# Tuning an antibody Fv against a nuclear transport factor 2 family protein

The target is a nuclear transport factor 2 family protein from Actinomycetes.

Target sequence: MADNMHHDKTAGDDRKEFQALLDDWAAAIVANDADRIASFAEPDWELVTPESGPVPLDRFLDAVRSGNLTHSDMTFDVLSVRRHGALTSVVAHGTNHGQWNGAPFRADEWVTEIFVRRDGRWSCALSALTPNTAGRAADV

Starting Fv, numbered sequentially along each chain: VH: EVQLQESGPSLVKPSQTLSLTCSVTGDSILRDWWSWIRKFPGNKLEYMGYIMNPENIYYHPSLKSRISITRDTSKNQYYLQLNSVTTEDTATYYCASVFGDVWGAGTTVTVSS VL: DIVLTQSPATLSVTPGDSVSLSCRASQSVDKKLHWYQQKSHESPRLLIKYADELESGIPSRFSGSGSGTDFTLSINSVETEDFGMYFCQQLDQDPLTFGGGTKLEIK

In silico complex, binder last:
């Protein structure tokens, strides 16, 4: 019975699960497919950005559907997954390229995601972005 | 329920600055993006500009030299400033969410000597 | 700037008629087009998002169609409360622009 409750195996399985989940979400974002993007998030999900403050799901989806925001690539590398009862926190290294109103941008950031369990799957309630400035110093 | 209300003068003299306030109730202005739209006599609508955050503001090219849109998150308000007005700026001014799902009641501003 | 041309300028109908309002864009806007209603002494009201998506709380007798340059707002069985101005708006590129409007009036 102890083998079914191994914390090390559970942590490894969780990391692979959330890596696959974030890869699928990134694919939806790169497809600029608002309905697929929404399927990963709670109706009251928000994106906390360093530039503009919390962006609710419906405004994020409007930016995608209007074409104001597009992504051409996006990669996540899951660094940690921590369960806290009904909540799970995920920290990842994220990079992407996109356009805002036709102007190109690039992001390199630490991504924090808070997931809740919904009907046998994980649904994101909150995402927060922290700029990654450490990697740029190494390039100089 | 999010509600928007414009306030400001109804009469402005030519060459003066038109200043309008949009008061937002029912939610934080941080959770949306906000615009100013005006309707001229004859039912022509013009999208004047919008603010997403202090670093991301759009202005209509014809107004860019004299328009300013700002916000004050502590008051849950955003503002229009239009410098050097002429009689051609006479219109009903609306505040609205950028994607048009919420509008204020509008305020009519006449520019006249 | 993207010019939106609405036709007809005025449409006179009897309540119960079904009508179609046209909006033509000077270049493709894909499906990035909204429709608004404005009754006398009221602010505009969003009816249709992204060419064909009915806004929450809008009666199902309203519908939108089109993509690219040609768009249609349809009202199935016009009600007396539907008379007023109708505007299309493109969201494809700045400056965001509106059509000149169609007045829907009682015959």
């Amino acid at each position: 019975m102890a083998d079914n409750m191994h914390h090390d195996k559970t942590a490894g399985d969780d990391r692979k699960e959330f890596q696959a989940l974030l890869d699928d979400w990134a694919a939806a974002i790169v497809a600029n497919d608002a309905d697929r993007i929404a399927s990963f998030a709670e109706p009251d999900w928000e994106l906390v950005t360093p530039e503009s403050g919390p962006v609710p799901l419906d405004r994020f989806l409007d930016a995608v559907r209007s074409g104001n925001l597009t992504h051409s690539d996006m990669t996540f590398d899951v660094l940690s997954v921590r369960r806290h009862g009904a909540l799970t926190s995920v920290v990842a290294h994220g990079t992407n390229h996109g356009q805002w109103n036709g102007a190109p941008f690039r992001a390199d950031e630490w991504v924090t995601e808070i997931f809740v369990r919904r009907d046998g799957r994980w649904s994101c309630a909150l995402s927060a972005l922290t700029p990654n400035t450490a990697g740029r110093a190494a390039d100089v | 329920e999010v509600q928007l209300q414009e306030s400001g003068p109804s009469l402005v003299k030519p060459s003066q600055t038109l200043s309008l306030t949009c008061s937002v109730t029912g939610d934080s202005i941080l959770r949306d993006w906000w615009s100013w739209i005006r309707k001229f006599p004859g039912n022509k609508l013009e999208y004047m500009g919008y603010i997403m955050n202090p670093e991301n503001i759009y202005y209509h090219p014809s107004l860019k030299s004299r328009i300013s849109i700002t916000r004050d998150t502590s008051k849950n308000q955003y503002y229009l400033q239009l410098n050097s007005v002429t009689t051609e700026d006479t219109a009903t001014y609306y505040c609205a969410s950028v994607f048009g799902d919420v509008w204020g009641a509008g305020t009519t501003v006449t520019v006249s000597s | 700037d993207i010019v939106l041309t609405q036709s007809p300028a005025t449409l006179s109908v009897t309540p119960g008629d079904s009508v179609s309002l046209s909006c033509r864009a000077s270049q493709s806007v894909d499906k990035k087009l909204h429709w608004y209603q404005q009754k006398s002494h009221e602010s505009p009201r969003l009816l249709i998002k992204y060419a064909d998506e009915l806004e929450s709380g809008i009666p199902s007798r309203f519908s939108g169609s089109g993509s690219g340059t040609d768009f249609t707002l349809s009202i199935n069985s016009v009600e007396t409360e539907d008379f007023g101005m109708y505007f299309c708006q493109q969201l494809d590129q700045d400056p965001l622009t509106f059509g000149g409007g169609t007045k829907l009036e009682i015959k």

None of these antibodies was made or assayed, so every structure and binding effect here is a prediction.

## Trial 1: Heavy-chain positions 33 and 52

Heavy-chain tryptophan 33 to phenylalanine, together with methionine 52 to isoleucine, moves predicted binding upward.

In CDR-H1, Trp33 packs against target Val55, Ala63 and Trp100, whereas the smaller Phe33 only grazes Val55, Arg59 and Trp100. In CDR-H2, Ile52 rests on target Trp100 just as methionine does. Elsewhere, light-chain Tyr50 loses its packing on target Ser66, and light-chain Lys49 no longer sits near the like charge of target Arg65.

Relief of that repulsion may help, but the contacts give no clear explanation, and neither change can be credited alone. This variant becomes the reference, the design on which further changes are made and judged.

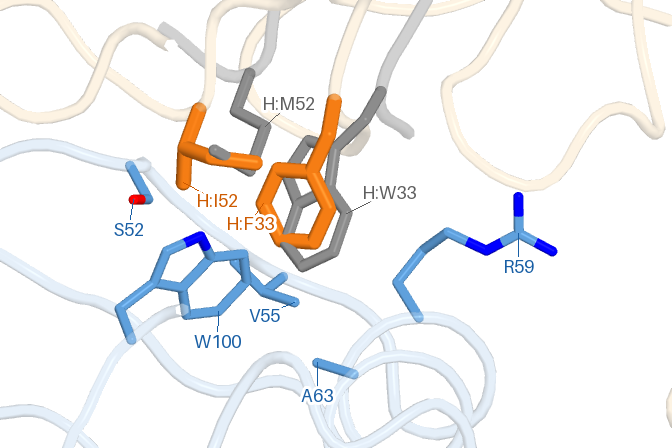
Heavy-chain tryptophan 33 to phenylalanine and methionine 52 to isoleucine, with old side chains in gray, new ones in orange, and target residues including Val55, Arg59 and Trp100 in blue. Only one of the repeated predictions is pictured each time, with dashes for its possible hydrogen bonds; the text follows the consensus of the predictions, so the two can differ.

## Trial 2: Heavy-chain position 52

The variant carrying heavy-chain isoleucine 52 to phenylalanine is predicted to bind more tightly than the reference.

Ile52 packs on target Trp100, and Phe52 keeps that contact while also reaching target Asn68. A broad, flat ring probably covers this patch better than a short branched side chain can. Phe52 joins the reference.

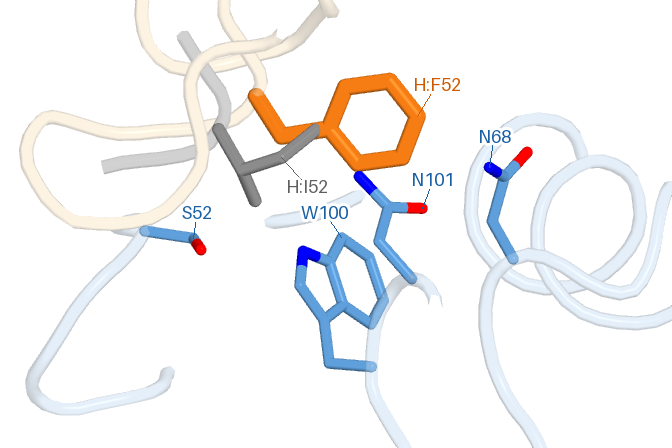
Heavy-chain isoleucine 52 to phenylalanine, beside target Asn68 and Trp100.

## Trial 3: Heavy-chain position 53

Consider heavy-chain asparagine 53 to serine, which leaves predicted binding about where it is.

Asn53, in CDR-H2, packs on target Glu51 and forms a hydrogen bond with Ser52. The shorter serine only brushes these loop residues. Polar groups can often bond to water as well as to a partner, which may be why the loss costs so little. The reference keeps Asn53.

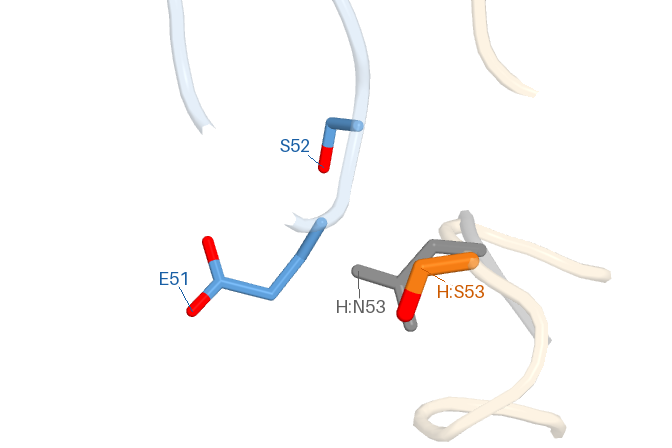
Heavy-chain asparagine 53 to serine, beside target Glu51 and Ser52.

## Trial 4: Heavy-chain position 31

Changing heavy-chain arginine 31 to lysine is roughly neutral for modelled binding.

Arg31, in CDR-H1, forms a salt bridge with target Glu46 and packs on Pro56. Lysine does both and also lies against target Pro54. Each side chain offers a positive tip on a long hydrocarbon stem, which seems to suit an acid flanked by prolines. With no clear gain, Arg31 stays.

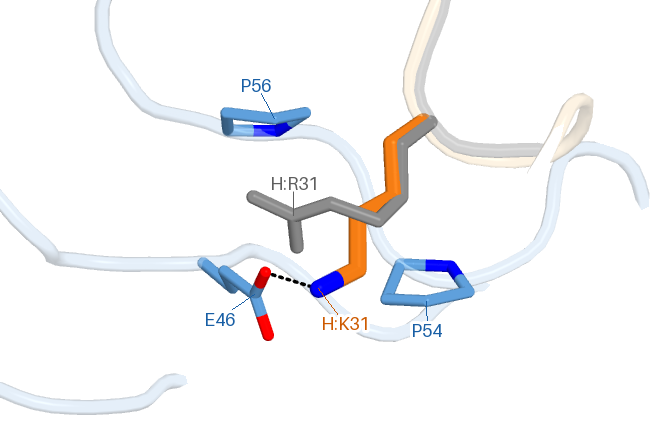
Heavy-chain arginine 31 to lysine, beside target Glu46, Pro54 and Pro56.

## Trial 5: Heavy-chain positions 53 and 56, light-chain position 94

Taken together, heavy-chain asparagine 53 to serine, heavy-chain asparagine 56 to threonine and light-chain aspartate 94 to valine boost predicted binding.

Ser53 again gives up asparagine's hydrogen bond and only skims target Ser52. In CDR-H2, Thr56 preserves the hydrogen bond and packing that Asn56 makes with target Trp100, and adds packing on Asn101. Light-chain position 94, in CDR-L3, has no lasting target contact with either residue.

Because Ser53 is neutral alone, threonine's mix of hydroxyl and methyl groups is a plausible source of the gain. An indirect effect of removing the light-chain charge is also possible. All three changes enter the reference.

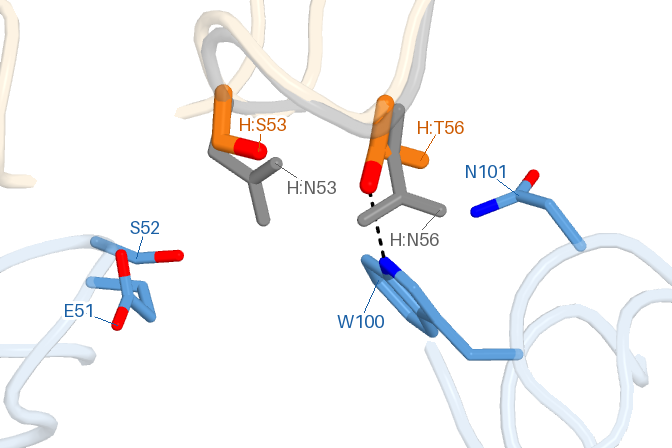
Heavy-chain asparagine 56 to threonine and asparagine 53 to serine, with target Glu51, Ser52, Trp100 and Asn101.

## Trial 6: Heavy-chain positions 30 and 99

The predicted effect of heavy-chain leucine 30 to glutamine plus phenylalanine 99 to isoleucine, judged against the reference, is a large reduction in binding.

Leu30, in CDR-H1, only grazes target Ser52 and Pro54, while Phe99, in CDR-H3, packs on the helix at target Asp62 and Ser66. The variant cannot be placed on the target with confidence, so its contacts are unknown. Losing the ring is the likelier cause, though the paired changes leave that open. Both are dropped.

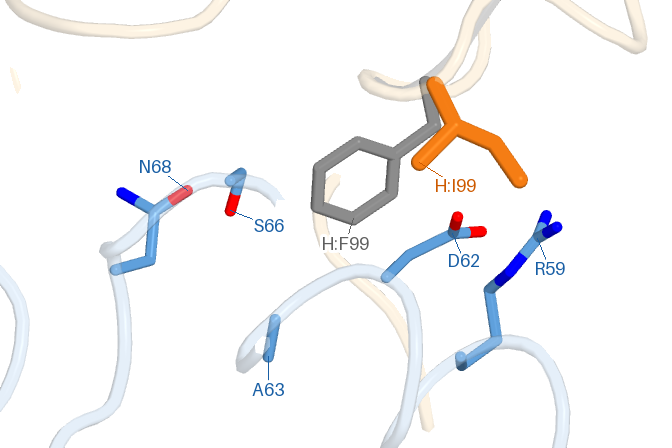
Heavy-chain phenylalanine 99 to isoleucine, overlaid on the reference pose near target Asp62 and Ser66.

## Trial 7: Heavy-chain position 55, light-chain position 32

With heavy-chain glutamate 55 to isoleucine and light-chain lysine 32 to glutamine, predicted binding heads sharply downward.

In the reference, Glu55 of CDR-H2 makes only glancing contact with target Glu51, and Lys32 of CDR-L1 packs on target Ser66. No reliable pose emerges for the variant. Lysine's charge may suit the end of the target helix, but these modest contacts do not explain so large a loss. The reference stands.

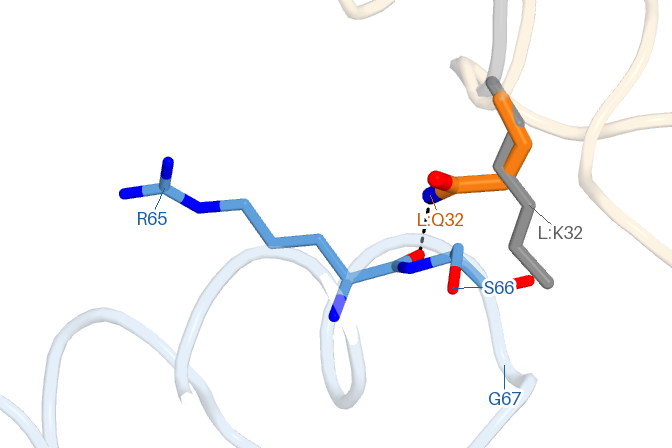
Light-chain lysine 32 to glutamine, near target Arg65, Ser66 and Gly67.

## Trial 8: Heavy-chain position 31

The heavy-chain arginine 31 to serine variant is expected to bind far less tightly than the reference.

Its position on the target becomes uncertain. Serine has neither the charge to pair with target Glu46 nor arginine's length to lie along Pro56. Since lysine is tolerated here, the need appears to be for a long, positive side chain. Arg31 is retained.

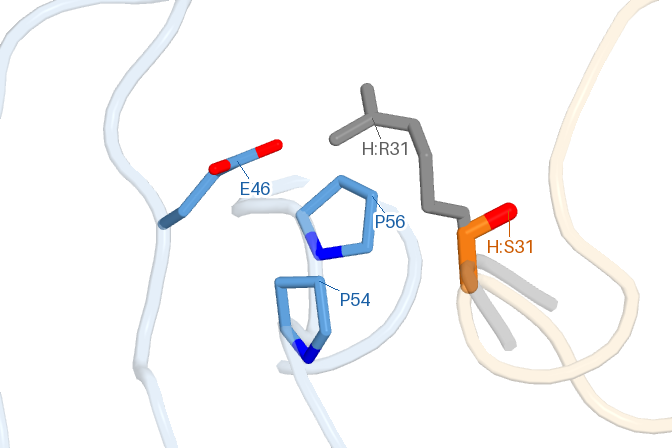
Heavy-chain arginine 31 to serine, overlaid on the reference pose near target Glu46, Pro54 and Pro56.

## Trial 9: Heavy-chain positions 31 and 55, light-chain position 92

Consider heavy-chain arginine 31 to phenylalanine, heavy-chain glutamate 55 to lysine and light-chain aspartate 92 to tyrosine, which together greatly worsen predicted binding.

The antibody adopts a different pose. Position 31 trades its salt bridge to target Glu46 and its packing on Pro56 for a backbone hydrogen bond with target His97. Lys55 lacks even glutamate's faint contact with target Glu51. In CDR-L3, where Asp92 has no steady contact, Tyr92 brushes target Trp100 and Ala103.

The result fits a need for positive charge at position 31, although the other changes may contribute. None is kept.

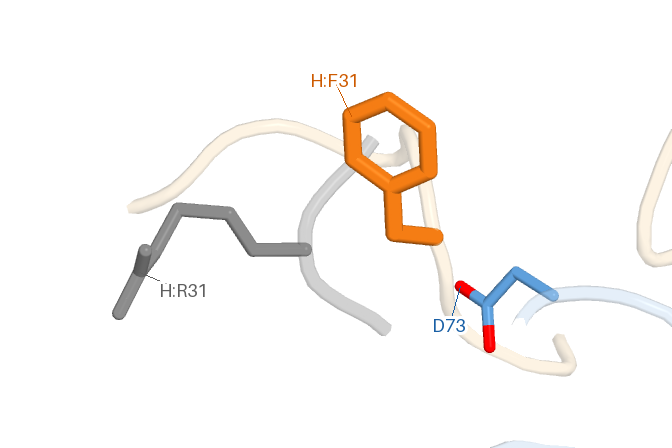
Heavy-chain arginine 31 to phenylalanine near target Asp73, with the reference overlaid on the variant's pose.

## Trial 10: Heavy-chain position 99, light-chain position 50

Changing heavy-chain phenylalanine 99 to glycine and light-chain tyrosine 50 to leucine badly hurts modelled binding.

Both original rings lie against the target helix. Phe99 covers target Asp62 and Ser66, while Tyr50, in CDR-L2, donates a hydrogen bond to Asp62 and packs on Arg65. Glycine offers no side chain and leucine no hydroxyl, and the variant has no dependable pose. Either loss could be responsible, and the reference keeps both rings.

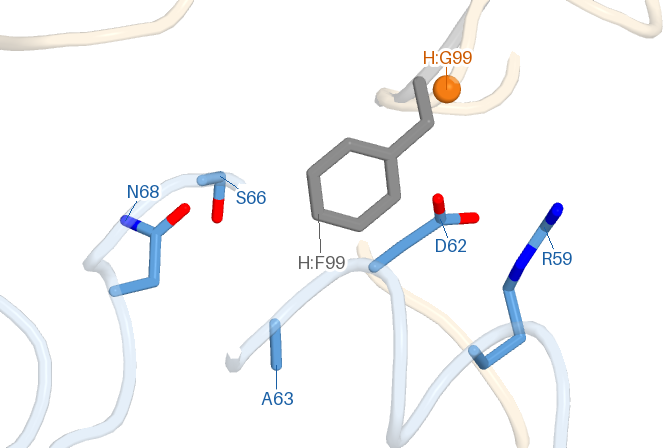
Heavy-chain phenylalanine 99 to glycine, overlaid on the reference pose near target Arg59, Asp62 and Ser66.

## Trial 11: Heavy-chain position 52, light-chain positions 50 and 92

What heavy-chain phenylalanine 52 to leucine, light-chain tyrosine 50 to arginine and light-chain aspartate 92 to phenylalanine jointly do is cut predicted binding steeply.

The binding pose is again unresolved. Leu52 removes the ring that spans target Asn68 and Trp100. Arg50 could in principle pair with target Asp62, but it would also put a positive charge beside Arg65, where tyrosine packs. Phe92 replaces a residue with no stable target contact. Their effects cannot be separated, and all are discarded.

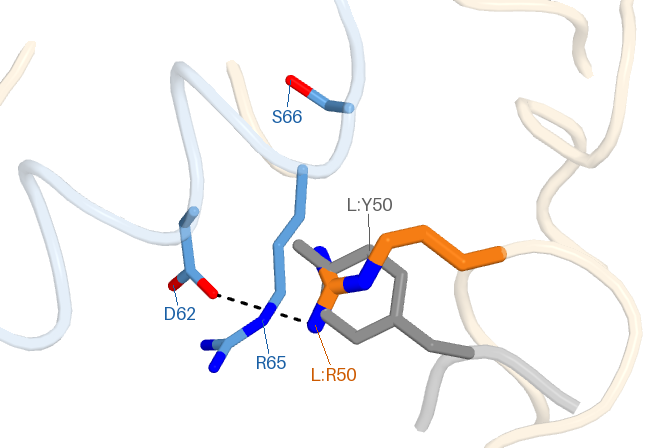
Light-chain tyrosine 50 to arginine, near target Asp62, Arg65 and Ser66.

## Trial 12: Heavy-chain position 99

Judged against the reference, the effect of heavy-chain phenylalanine 99 to leucine is a large drop in expected binding.

This change alone leaves the antibody without a trustworthy pose. Leucine is hydrophobic too, so the packing on target Asp62 and Ser66 probably depends on the ring's size and flatness. The variants containing isoleucine or glycine here agree with that reading. Phe99 stays.

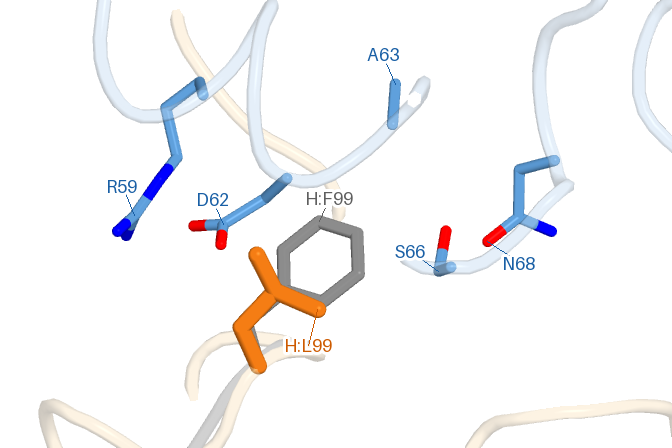
Heavy-chain phenylalanine 99 to leucine, overlaid on the reference pose near target Asp62, Ala63 and Ser66.

## Trial 13: Light-chain position 50

For light-chain tyrosine 50 to alanine, the predicted direction of binding is steeply downward.

Ala50 packs on target Ser66 but loses tyrosine's hydrogen bond to Asp62 and its packing on Arg65, and the pose shifts. Heavy-chain Asp32 stops packing on target Arg59, heavy-chain Tyr50 loses its bond to target Asn101, and heavy-chain Phe52 leaves target Asn68.

In exchange, heavy-chain Leu30 and Arg31 form hydrogen bonds with the target backbone at Gly53 and Pro54, respectively, and heavy-chain Phe33 packs on target Ser52. These evidently fail to compensate. The light-chain tyrosine seems to help position the whole Fv, and it is retained.

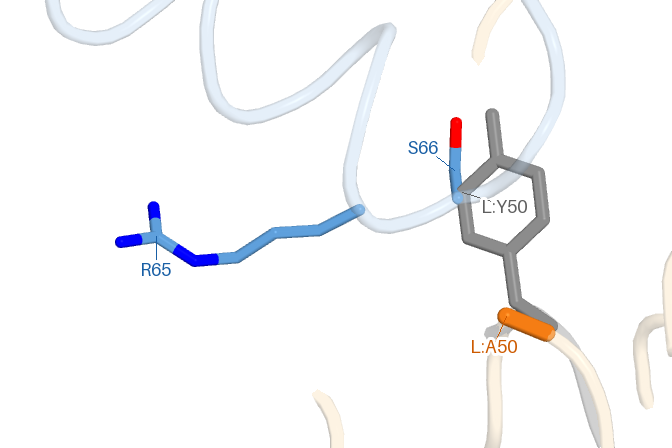
Light-chain tyrosine 50 to alanine near target Arg65 and Ser66, with the reference overlaid on the variant's pose.

## Trial 14: Heavy-chain position 30, light-chain position 50

The variant with heavy-chain leucine 30 to methionine and light-chain tyrosine 50 to lysine is predicted to bind much more weakly than the reference.

It settles in a different pose. Met30 loses leucine's light touch on target Ser52 and Pro54, while Lys50 abandons target Asp62 and Arg65 and only grazes Glu51. Methionine may play a part, but every variant lacking this tyrosine fares poorly, which points to its ring and hydroxyl. Neither change is adopted.

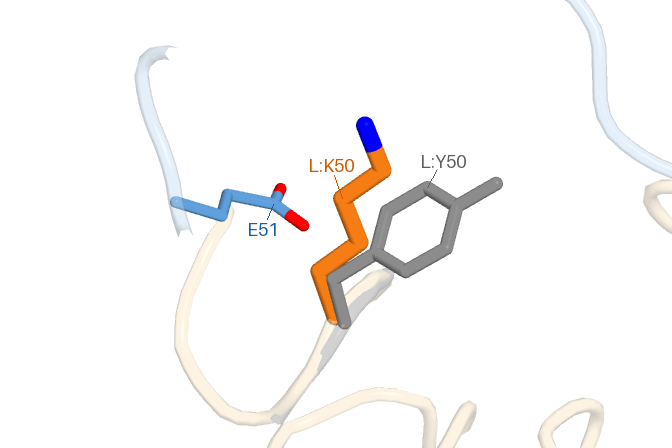
Light-chain tyrosine 50 to lysine near target Glu51, with the reference overlaid on the variant's pose.

## What the predictions favor

The best design is the reference established in trial 5. It carries heavy-chain Phe33, Phe52, Ser53 and Thr56 with light-chain Val94. Its interface is modelled with confidence, and it is predicted to bind far better than the starting Fv.

Final sequence: VH: EVQLQESGPSLVKPSQTLSLTCSVTGDSILRDFWSWIRKFPGNKLEYMGYIFSPETIYYHPSLKSRISITRDTSKNQYYLQLNSVTTEDTATYYCASVFGDVWGAGTTVTVSS VL: DIVLTQSPATLSVTPGDSVSLSCRASQSVDKKLHWYQQKSHESPRLLIKYADELESGIPSRFSGSGSGTDFTLSINSVETEDFGMYFCQQLDQVPLTFGGGTKLEIK

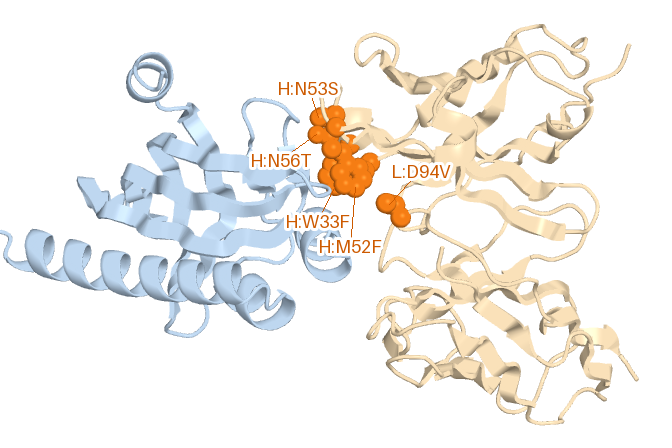
The final complex, with the target in pale blue, the antibody in pale orange and side chains that differ from the start as orange spheres.

Along the target helix, the predictions favor aromatic rings: heavy-chain Phe99 against target Asp62 and Ser66, and light-chain Tyr50 bonding to target Asp62 while packing on Arg65. Heavy-chain Phe33 rests on target Arg59, and light-chain Lys32 on target Ser66. Acids complement the helix's arginines, with heavy-chain Asp32 and Asp101 pairing with target Arg59 and light-chain Glu53 with target Arg65, although no trial varies them.

At target Glu46 and Pro56, the predictions favor arginine or lysine at heavy-chain position 31. Around target Asn68, Trp100 and Asn101, they favor a ring at heavy-chain position 52, supported by hydrogen bonds from heavy-chain Tyr50 and Thr56. Heavy-chain position 53 accepts either asparagine or serine.

The changes to avoid are those that remove the long positive side chain at heavy-chain 31, put an aliphatic residue at heavy-chain 99, or replace the tyrosine at light-chain 50. In these models, new contacts gained in a displaced pose do not make up for losing such anchors.